# Varying a minibinder against a DUF1465 family protein

The target is a DUF1465 family protein from a Geminicoccaceae bacterium.

Target sequence: MSVVPLGSHGPSRRRSLLDMLLDEAVELAEAVRDYISERIPQDVNAVNAVDRLRESAEISRITSRVSFSVAWLLSRRAVLAGEISHEESLDDAYRLGGTGICDVEGDLPSTAPSRFLGLSQRSHSLYTRIARLDRDLDGRAGPLPG

Starting minibinder, 74 residues: MKKRIKEWDKETVNKAVKLLIELLEDHLKDFEEVIDIYMKNNDDDKANKEVKKLKKEIKKAKKEKYKALKKFIK

Predicted starting complex, target first:
């Protein structure tokens, strides 16, 4: 149960966990960019400023979640590529960042579109899964399989 | 098996990092504008203190994001 050989079931083109997570993170970043560019921004005024502030803070949380996830994934790939050792990769510089903002559920305005809510939920799910993998690094003798 | 794994990952890395930096820069400008308008239109000292704290936390997170991504920029 503890060992599943990577790529043992087929051709060498089988996608790794790290590759799948990186694709997910990039797709999410593109979706966030598209949302920001396609939303119809309202002029900020005294009536809507609180909702605009909540939206901006959540966008910051979403982009932080994706950014720290990507940095973490790239660090794991660097280990597989031999650019850093597994032991070096356990250093704080290569661990998952963003504690305090990324691990908190967002406070979305009541007017938030379902598309935005979905992006918030997807980024939280991604960050949470990466956080579990990061915690598991301490118990491993070697790197995460690619 | 000799594949282009490293070369493909390098292209993917550059695209991902550039996208994230673009998002960071665009959003920071918008966020600071929203904060300024909120504080200009709000006399509640307690609420303004909380907004200033939020601004500080987000700036800190953005600095951390830059630091984390910098090692992958060409």
């Amino acid at each position: 149960m503890s060992v599943v050989p990577l790529g043992s079931h087929g051709p060498s083109r089988r996608r790794s966990l790290l590759d799948m997570l990186l694709d997910e993170a990039v797709e999410l970043a593109e979706a966030v960019r598209d949302y920001i560019s396609e939303r119809i921004p309202q002029d900020v005024n005294a009536v809507n400023a609180v909702d605009r502030l909540r939206e901006s803070a959540e966008i910051s949380r979403i982009t932080s979640r994706v950014s720290f996830s990507v940095a973490w994934l790239l660090s794991r790939r660097a280990v597989l590529a031999g650019e850093i050792s597994h032991e070096e990769s356990l250093d704080d510089a290569y661990r998952l960042g963003g504690t305090g903002i990324c691990d908190v559920e967002g406070d979305l305005p009541s007017t938030a579109p379902s598309r935005f809510l979905g992006l918030s939920q997807r980024s939280h799910s991604l960050y949470t899964r990466i956080a579990r993998l990061d915690r598991d690094l301490d118990g491993r003798a070697g790197p995460l399989p690619g | 098996m000799k594949k282009r794994i490293k070369e493909w990952d390098k292209e993917t890395v550059n695209k991902a990092v550039k996208l994230l930096i673009e998002l960071l820069e665009d959003h920071l400008k918008d966020f600071e504008e929203v904060i300024d308008i909120y504080m200009k239109n709000n006399d509640d000292d307690k609420a303004n203190k909380e907004v200033k704290k939020l601004k500080k936390e987000i700036k800190k997170a953005k600095k951390e994001k830059y630091k984390a991504l910098k090692k992958f920029i060409k």

Every structure and binding outcome here is a computational prediction, and none comes from an experiment.

## Binder positions 31 and 71

The first variant is F31->L, and predicted affinity decreases. On the binder's first helix, F31 rests against target L53 and S56, whereas leucine reaches only S56. The smaller side chain probably covers this patch less well than a flat ring, and the starting design remains the current lead.

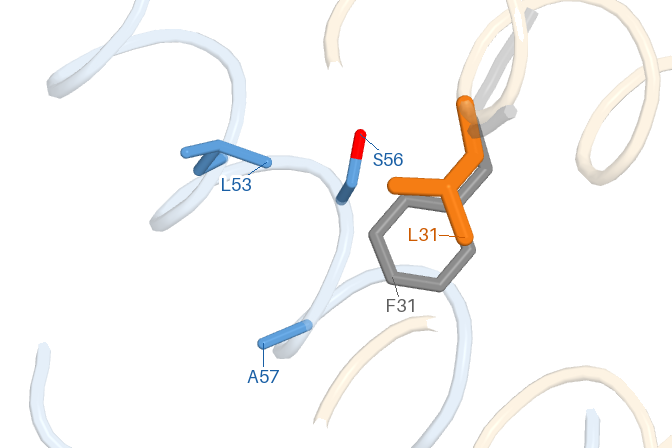
F31->L beside target L53, S56 and A57, with the old side chain in gray, the new one in orange and target residues in blue. Throughout, dashed lines are the polar contacts of just the one model drawn; the text follows the consensus of the predictions, so the two can differ.

With K71->H, on the second helix, computed binding is essentially unchanged. Lysine hydrogen-bonds to the backbone of target A93 and lies against Y94, while histidine finds no lasting partner. Those contacts seem to contribute little, though with nothing gained the lysine stays.

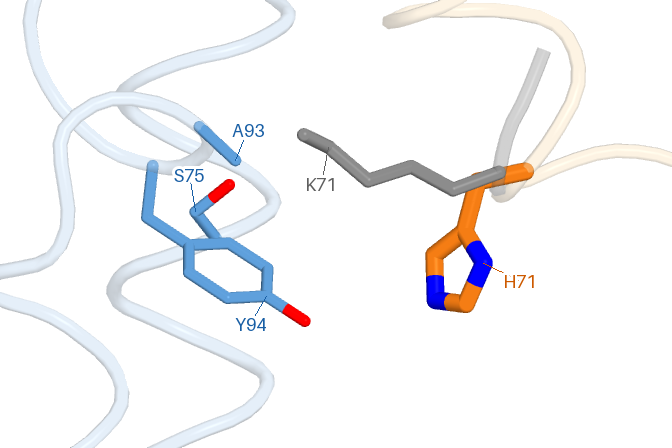
K71->H near target S75, A93 and Y94.

D9->N/K15->E/K71->S also leaves predicted affinity about level. Binder positions 9 and 15 have no stable target contact before or after. Serine gives up the lysine's interactions, and binder A68 loses touch with target F68, again suggesting that this edge of the interface is forgiving. The current lead is unchanged.

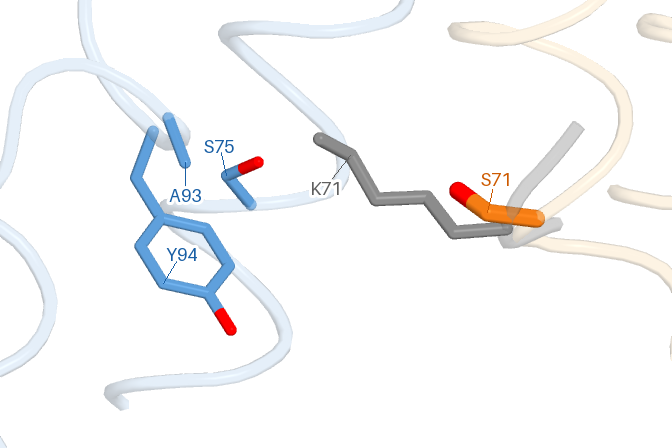
K71->S with target S75, A93 and Y94.

F31->R sends computed binding down. Arginine hydrogen-bonds to target S56 but does not reproduce the ring's packing. Binder D30 also loses its salt bridge to target R39, and binder I37 leaves target V44, so the long, charged side chain appears to disturb its neighbors.

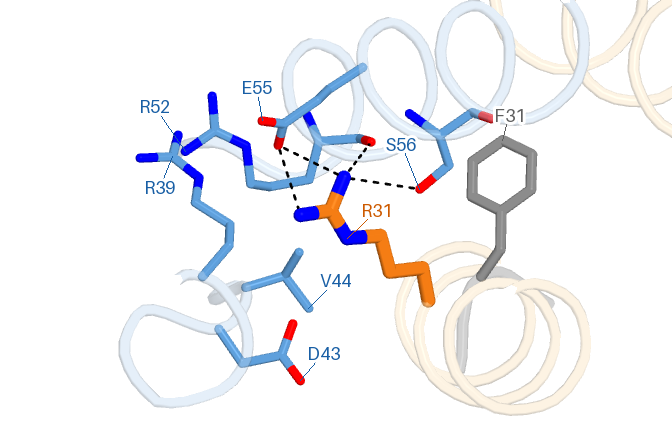
F31->R among target R39, V44, R52 and S56, with the old binder laid onto the new pose.

Predicted affinity decreases with F31->Q too. Glutamine stays against target S56 and hydrogen-bonds to its backbone and to S60, but loses L53. Polar groups must shed water to form such bonds, so the net gain can be small. Taken together, the replacements suggest that a broad nonpolar ring suits this site, and F31 is kept.

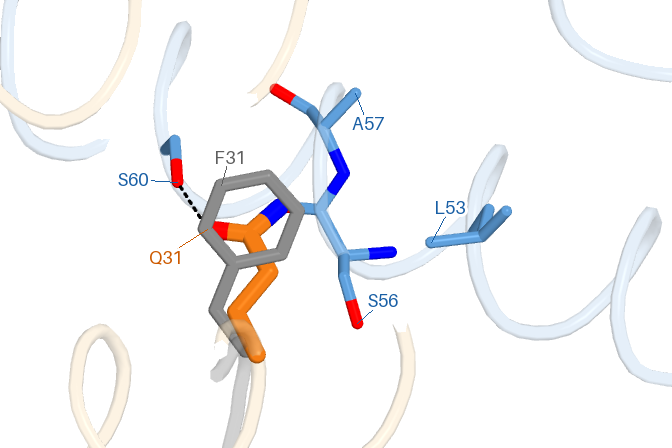
F31->Q beside target L53, S56, A57 and S60.

## The surface around target V66, V70 and A71

For A16->F/L69->E, computed binding goes down sharply, and no reliable bound arrangement emerges. In the current lead, binder A16 just grazes target V26, and binder L69 sits against target A71. A bulky ring could crowd the first site and a charge could be unwelcome at the second, but their effects cannot be separated.

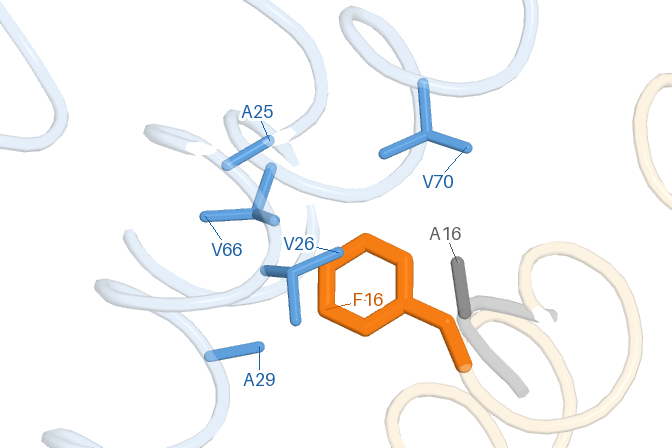
A16->F with target A25, V26, A29, V66 and V70.

L20->R/I37->M/I58->V brings a large decrease in predicted affinity and likewise leaves the binder's placement uncertain. All the original residues touch the target: L20 at V66, S67 and V70, I37 at V44, and I58 at A57 and S60. Putting arginine into a mostly nonpolar patch is the most drastic change chemically, although any of the substitutions could contribute.

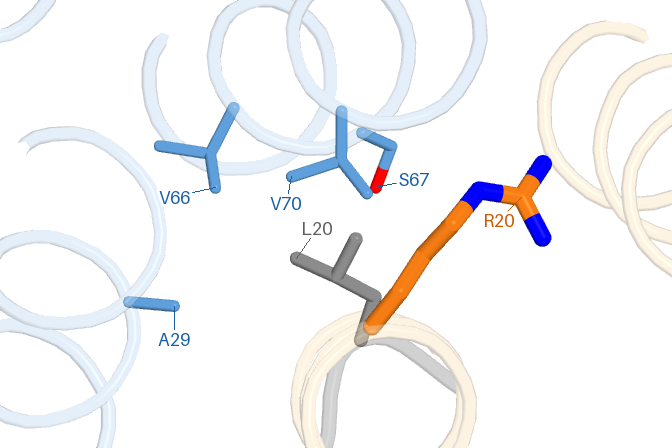
L20->R near target A29, V66, S67 and V70.

On its own, L20->E makes computed binding go down steeply. Glutamate still meets target V66 and S67 and adds a hydrogen bond to S67, but V70 is lost. A new contact between binder L23 and target V32 does not compensate. The likely cost is burying a charge beside valines, which would fit the arginine variant as well. The starting design is still the current lead.

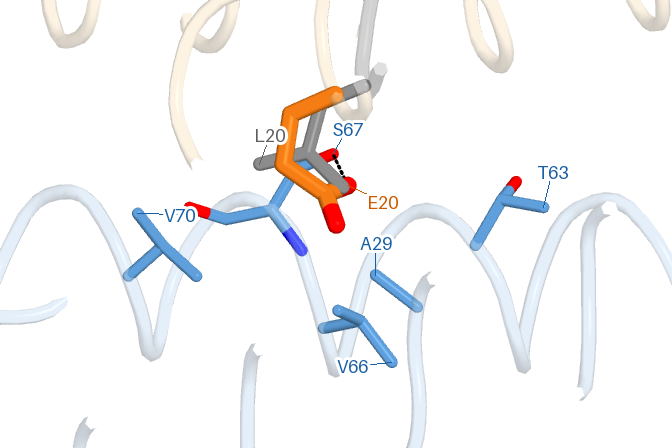
L20->E with target T63, V66, S67 and V70.

## The N-terminal loop and the second helix

With I5->G, predicted affinity increases, and this variant becomes the current lead. In the binder's N-terminal loop, isoleucine only brushes target R77, and glycine only brushes target D23. Such faint contacts do not explain the gain. Glycine allows backbone angles that other residues resist, so it may help the loop settle against the target.

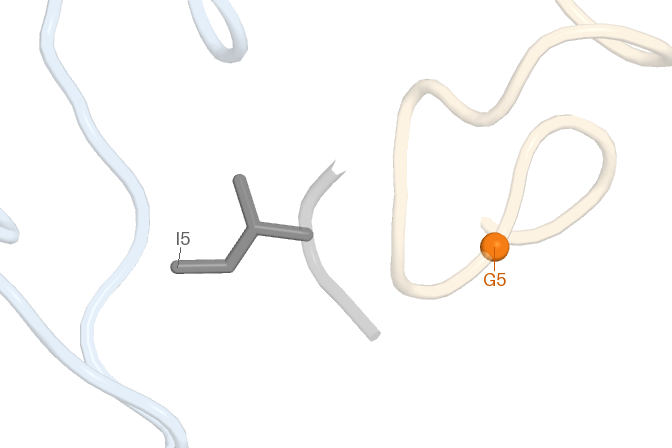
I5->G with the old binder laid onto the new pose and no target residue close enough to be drawn.

Computed binding goes down with F72->L. The phenylalanine, near the end of the second helix, spans target A71, L74 and S75, while leucine keeps only L74. Binder L20 also slips off target V66, and binder K71 loses its hydrogen bond to target A93. As at position 31, leucine seems too small to stand in for the ring, which stays.

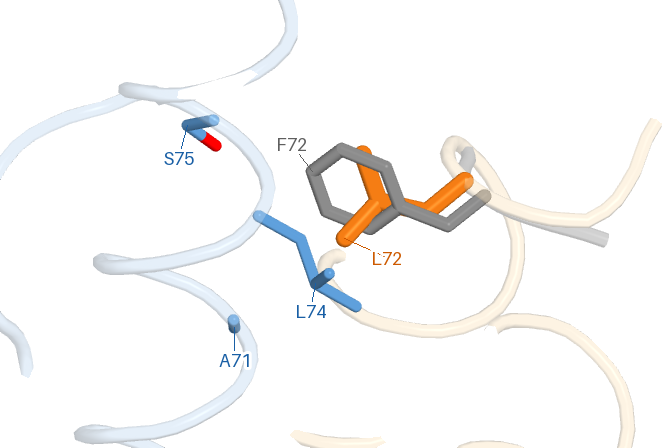
F72->L against target A71, L74 and S75.

V51->L increases predicted affinity and is carried forward. Both side chains make only glancing contact with target L53, and binder E64 actually loses its contact with target F68, so the contacts offer no explanation. Leucine favors helices more than valine does and may steady the second helix.

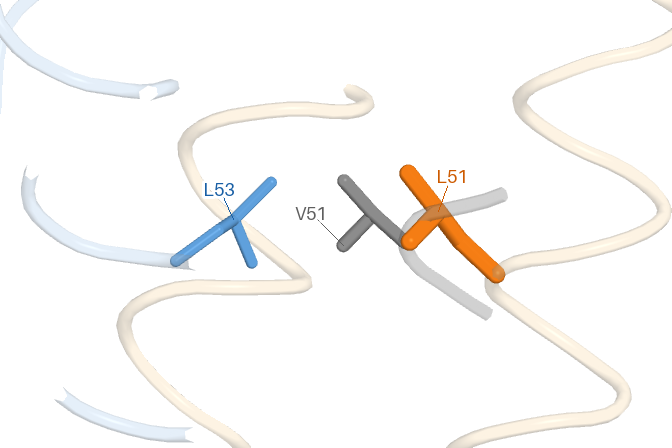
V51->L next to target L53.

W8->R produces a large decrease in predicted affinity, with no dependable model of the complex. In the current lead, this loop tryptophan nestles against target D19, L22 and V26 and hydrogen-bonds to D23, while its backbone bonds to target R77. These contacts were not evident in the starting design. Arginine could in principle pair with the aspartates, so the result suggests that the large ring matters, offering a nonpolar face and a hydrogen-bond donor together.

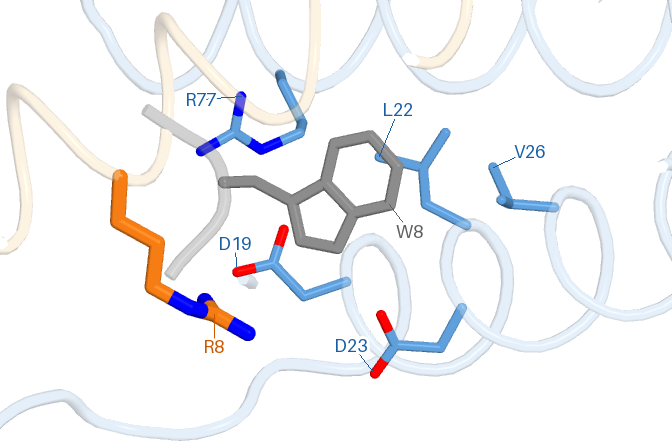
W8->R with target D19, L22, D23, V26 and R77, the variant laid onto the earlier design's pose.

After E57->K, computed binding goes down. Neither residue holds a contact with the target, leaving the cause unclear. Reversing the charge might upset the lysine-rich second helix or alter longer-range electrostatics. The glutamate is retained.

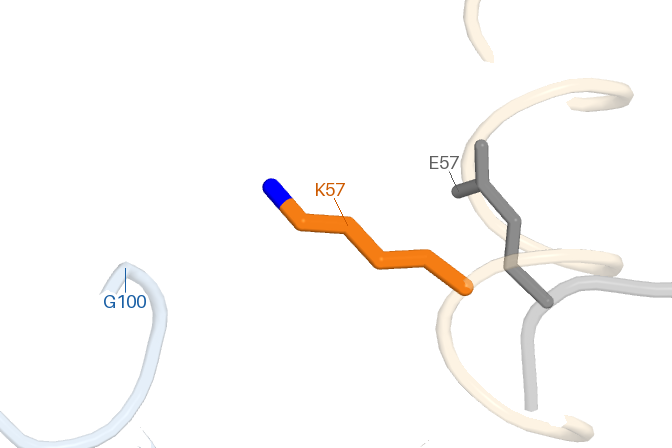
E57->K near target G100.

Predicted affinity decreases markedly for V13->L/A16->L/K65->W. Binder position 13 keeps target L74, and L16 now reaches target V26 and V70. Tryptophan keeps target F68 but gives up the lysine's hydrogen bond to S64 and its packing along S64 and S67.

Elsewhere, binder W8, L24 and L51 gain packing with target R77, T63 and L53, respectively, while binder W8, L23 and F72 lose target D19, A29 and A71. The added bulk may shift how the binder sits, but no single substitution can be blamed, and none is kept.

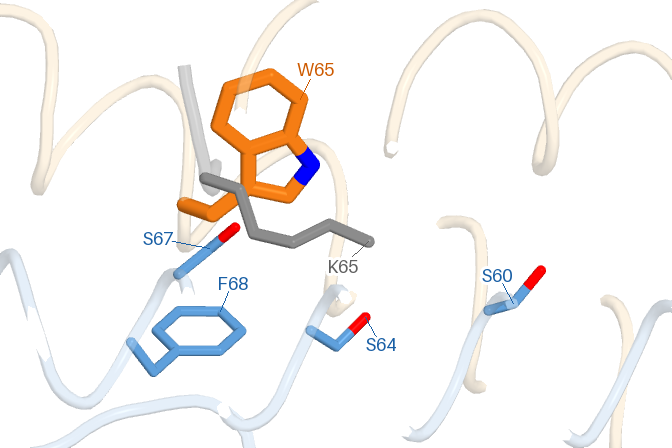
K65->W beside target S60, S64, S67 and F68.

## Along the first helix

K2->S/L19->F/V34->D makes computed binding go up, giving a new current lead. Binder position 2 stays clear of the target, and F19 covers the same target residues as leucine did: A29, E30 and R33. Aspartate at 34 trades valine's packing against target V44, R52 and L53 for a salt bridge to R52.

The gain comes even though binder L20 loses target V66, binder F31 loses target S60, and binder H27 loses its bond to the S60 backbone. The charge pair and the larger ring are both plausible contributors, but neither is tested alone.

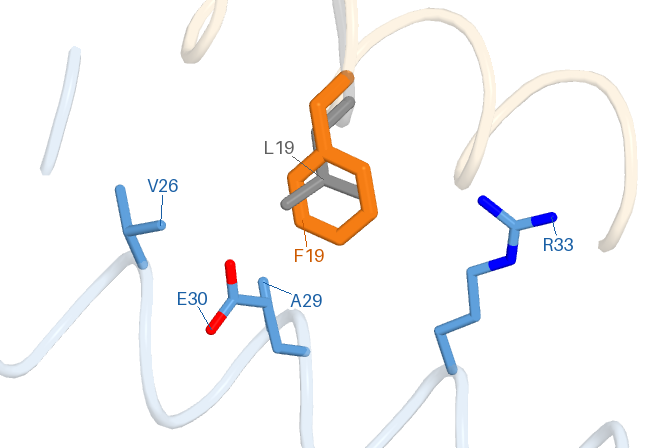
L19->F with target V26, A29, E30 and R33.

Predicted affinity increases with V13->I/K62->Y, and both substitutions join the current lead. Isoleucine meets target L74 just as valine did, and position 62 makes no persistent target contact either way. Farther off, binder D34 gains a hydrogen bond to target S56 and binder I37 meets target Q42, while binder F31 loses target L53. The benefit may come from a small adjustment in fit, and it cannot be assigned to either substitution.

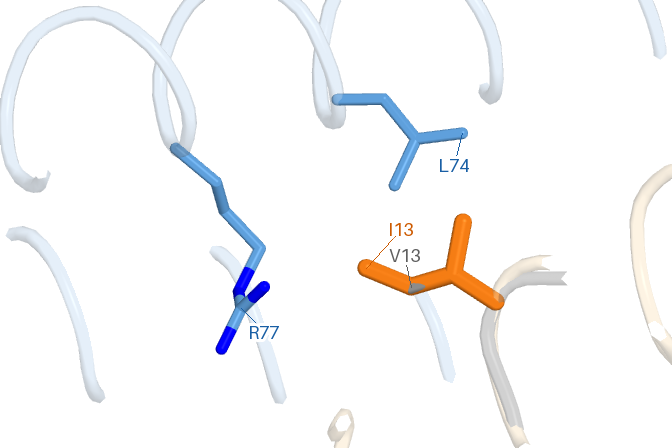
V13->I beside target L74 and R77.

I13->T makes no appreciable difference to computed binding. Threonine branches close to the backbone like isoleucine and keeps the contact with target L74 despite its hydroxyl group. The site apparently tolerates a smaller, more polar residue, but I13 stays in the current lead.

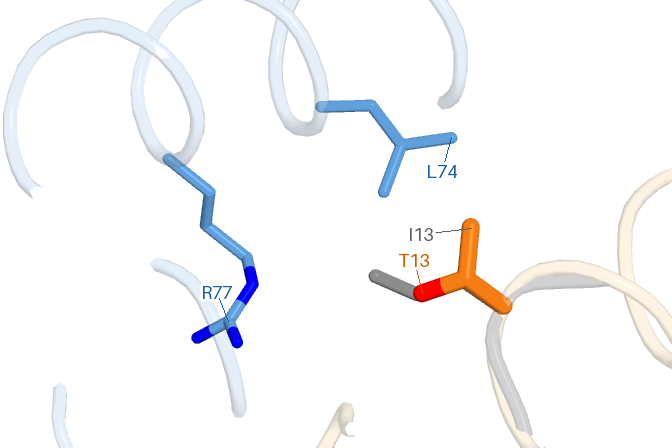
I13->T with target L74 and R77.

With G5->N/L23->A/F31->L, predicted affinity decreases substantially. Asparagine loses the glycine's faint touch on target D23. Binder L23 had reached target A29, R33 and T63, of which alanine keeps only R33. Where F31 lay against target S56 and A57, leucine merely skims S56 and S60.

Binder L24 also leaves target T63, and binder H27 loses both its packing and its hydrogen bond at target S56. A new salt bridge from binder D26 to target R33 is not enough to offset this. Shrinking these side chains probably loosens the helix's fit. F31->L was unfavorable alone in the starting design, but each substitution's share here is unknown.

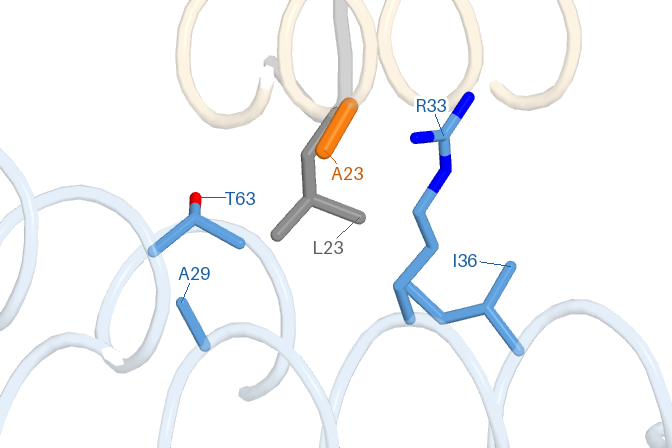
L23->A among target A29, R33, I36 and T63.

For L23->M, computed binding holds about steady. Methionine reaches target A29, R33 and T63 just as leucine does, suggesting that either sizable nonpolar side chain can fill the space. The current lead keeps its leucine.

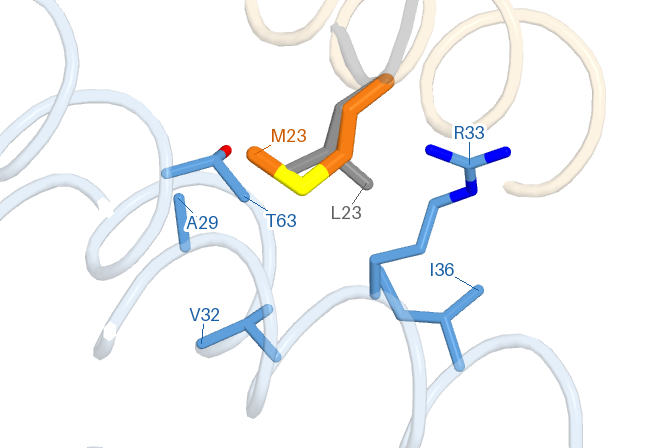
L23->M with target A29, V32, R33, I36 and T63.

## What this target asks of a binder

The best design overall carries K2->S/I5->G/V13->I/L19->F/V34->D/V51->L/K62->Y. Its predicted affinity is far higher than that of the starting design, and its interface is modelled with confidence.

Final sequence: MSKRGKEWDKETINKAVKFLIELLEDHLKDFEEDIDIYMKNNDDDKANKELKKLKKEIKKAYKEKYKALKKFIK

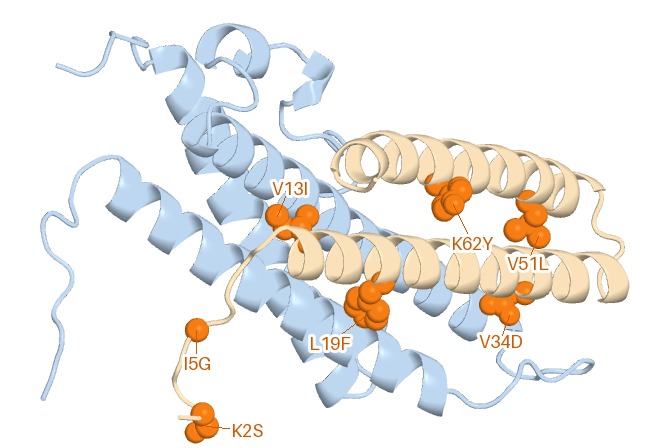
The whole final complex, with the target in pale blue, the binder in pale orange and side chains that differ from the start as orange spheres.

The predictions favor a binder that lays aromatic and other nonpolar side chains along the target's helices. The clearest evidence is for tryptophan at binder position 8 against target L22, D23 and V26, leucine at 20 against target V70, phenylalanine at 31 over target S56 and A57, and phenylalanine at 72 across target A71, L74 and S75. Position 23 accepts leucine or methionine, while position 13 takes isoleucine or threonine beside target L74. Glycine at 5 and leucine at 51 are also favored, perhaps through the binder's own shape.

Other features belong to the best design without having been tested singly. Binder F19 covers target A29, E30 and R33, binder Y38 meets target A49, V50 and L53, and binder L69 touches target A71. Polar residues sit opposite polar partners: binder D34 with target R52 and S56, binder H27 with target S56 and S60, and binder K65 with target S64. The contacts of binder K71 appear dispensable.

The predictions argue against a charge at binder position 20, arginine at 8, lysine at 57, and leucine in place of the rings at 31 and 72. Adding bulk at 16 deserves caution, although it was only tried alongside other changes. Above all, they disfavor giving up well-fitted nonpolar packing at positions 20 and 31 for the sake of a hydrogen bond.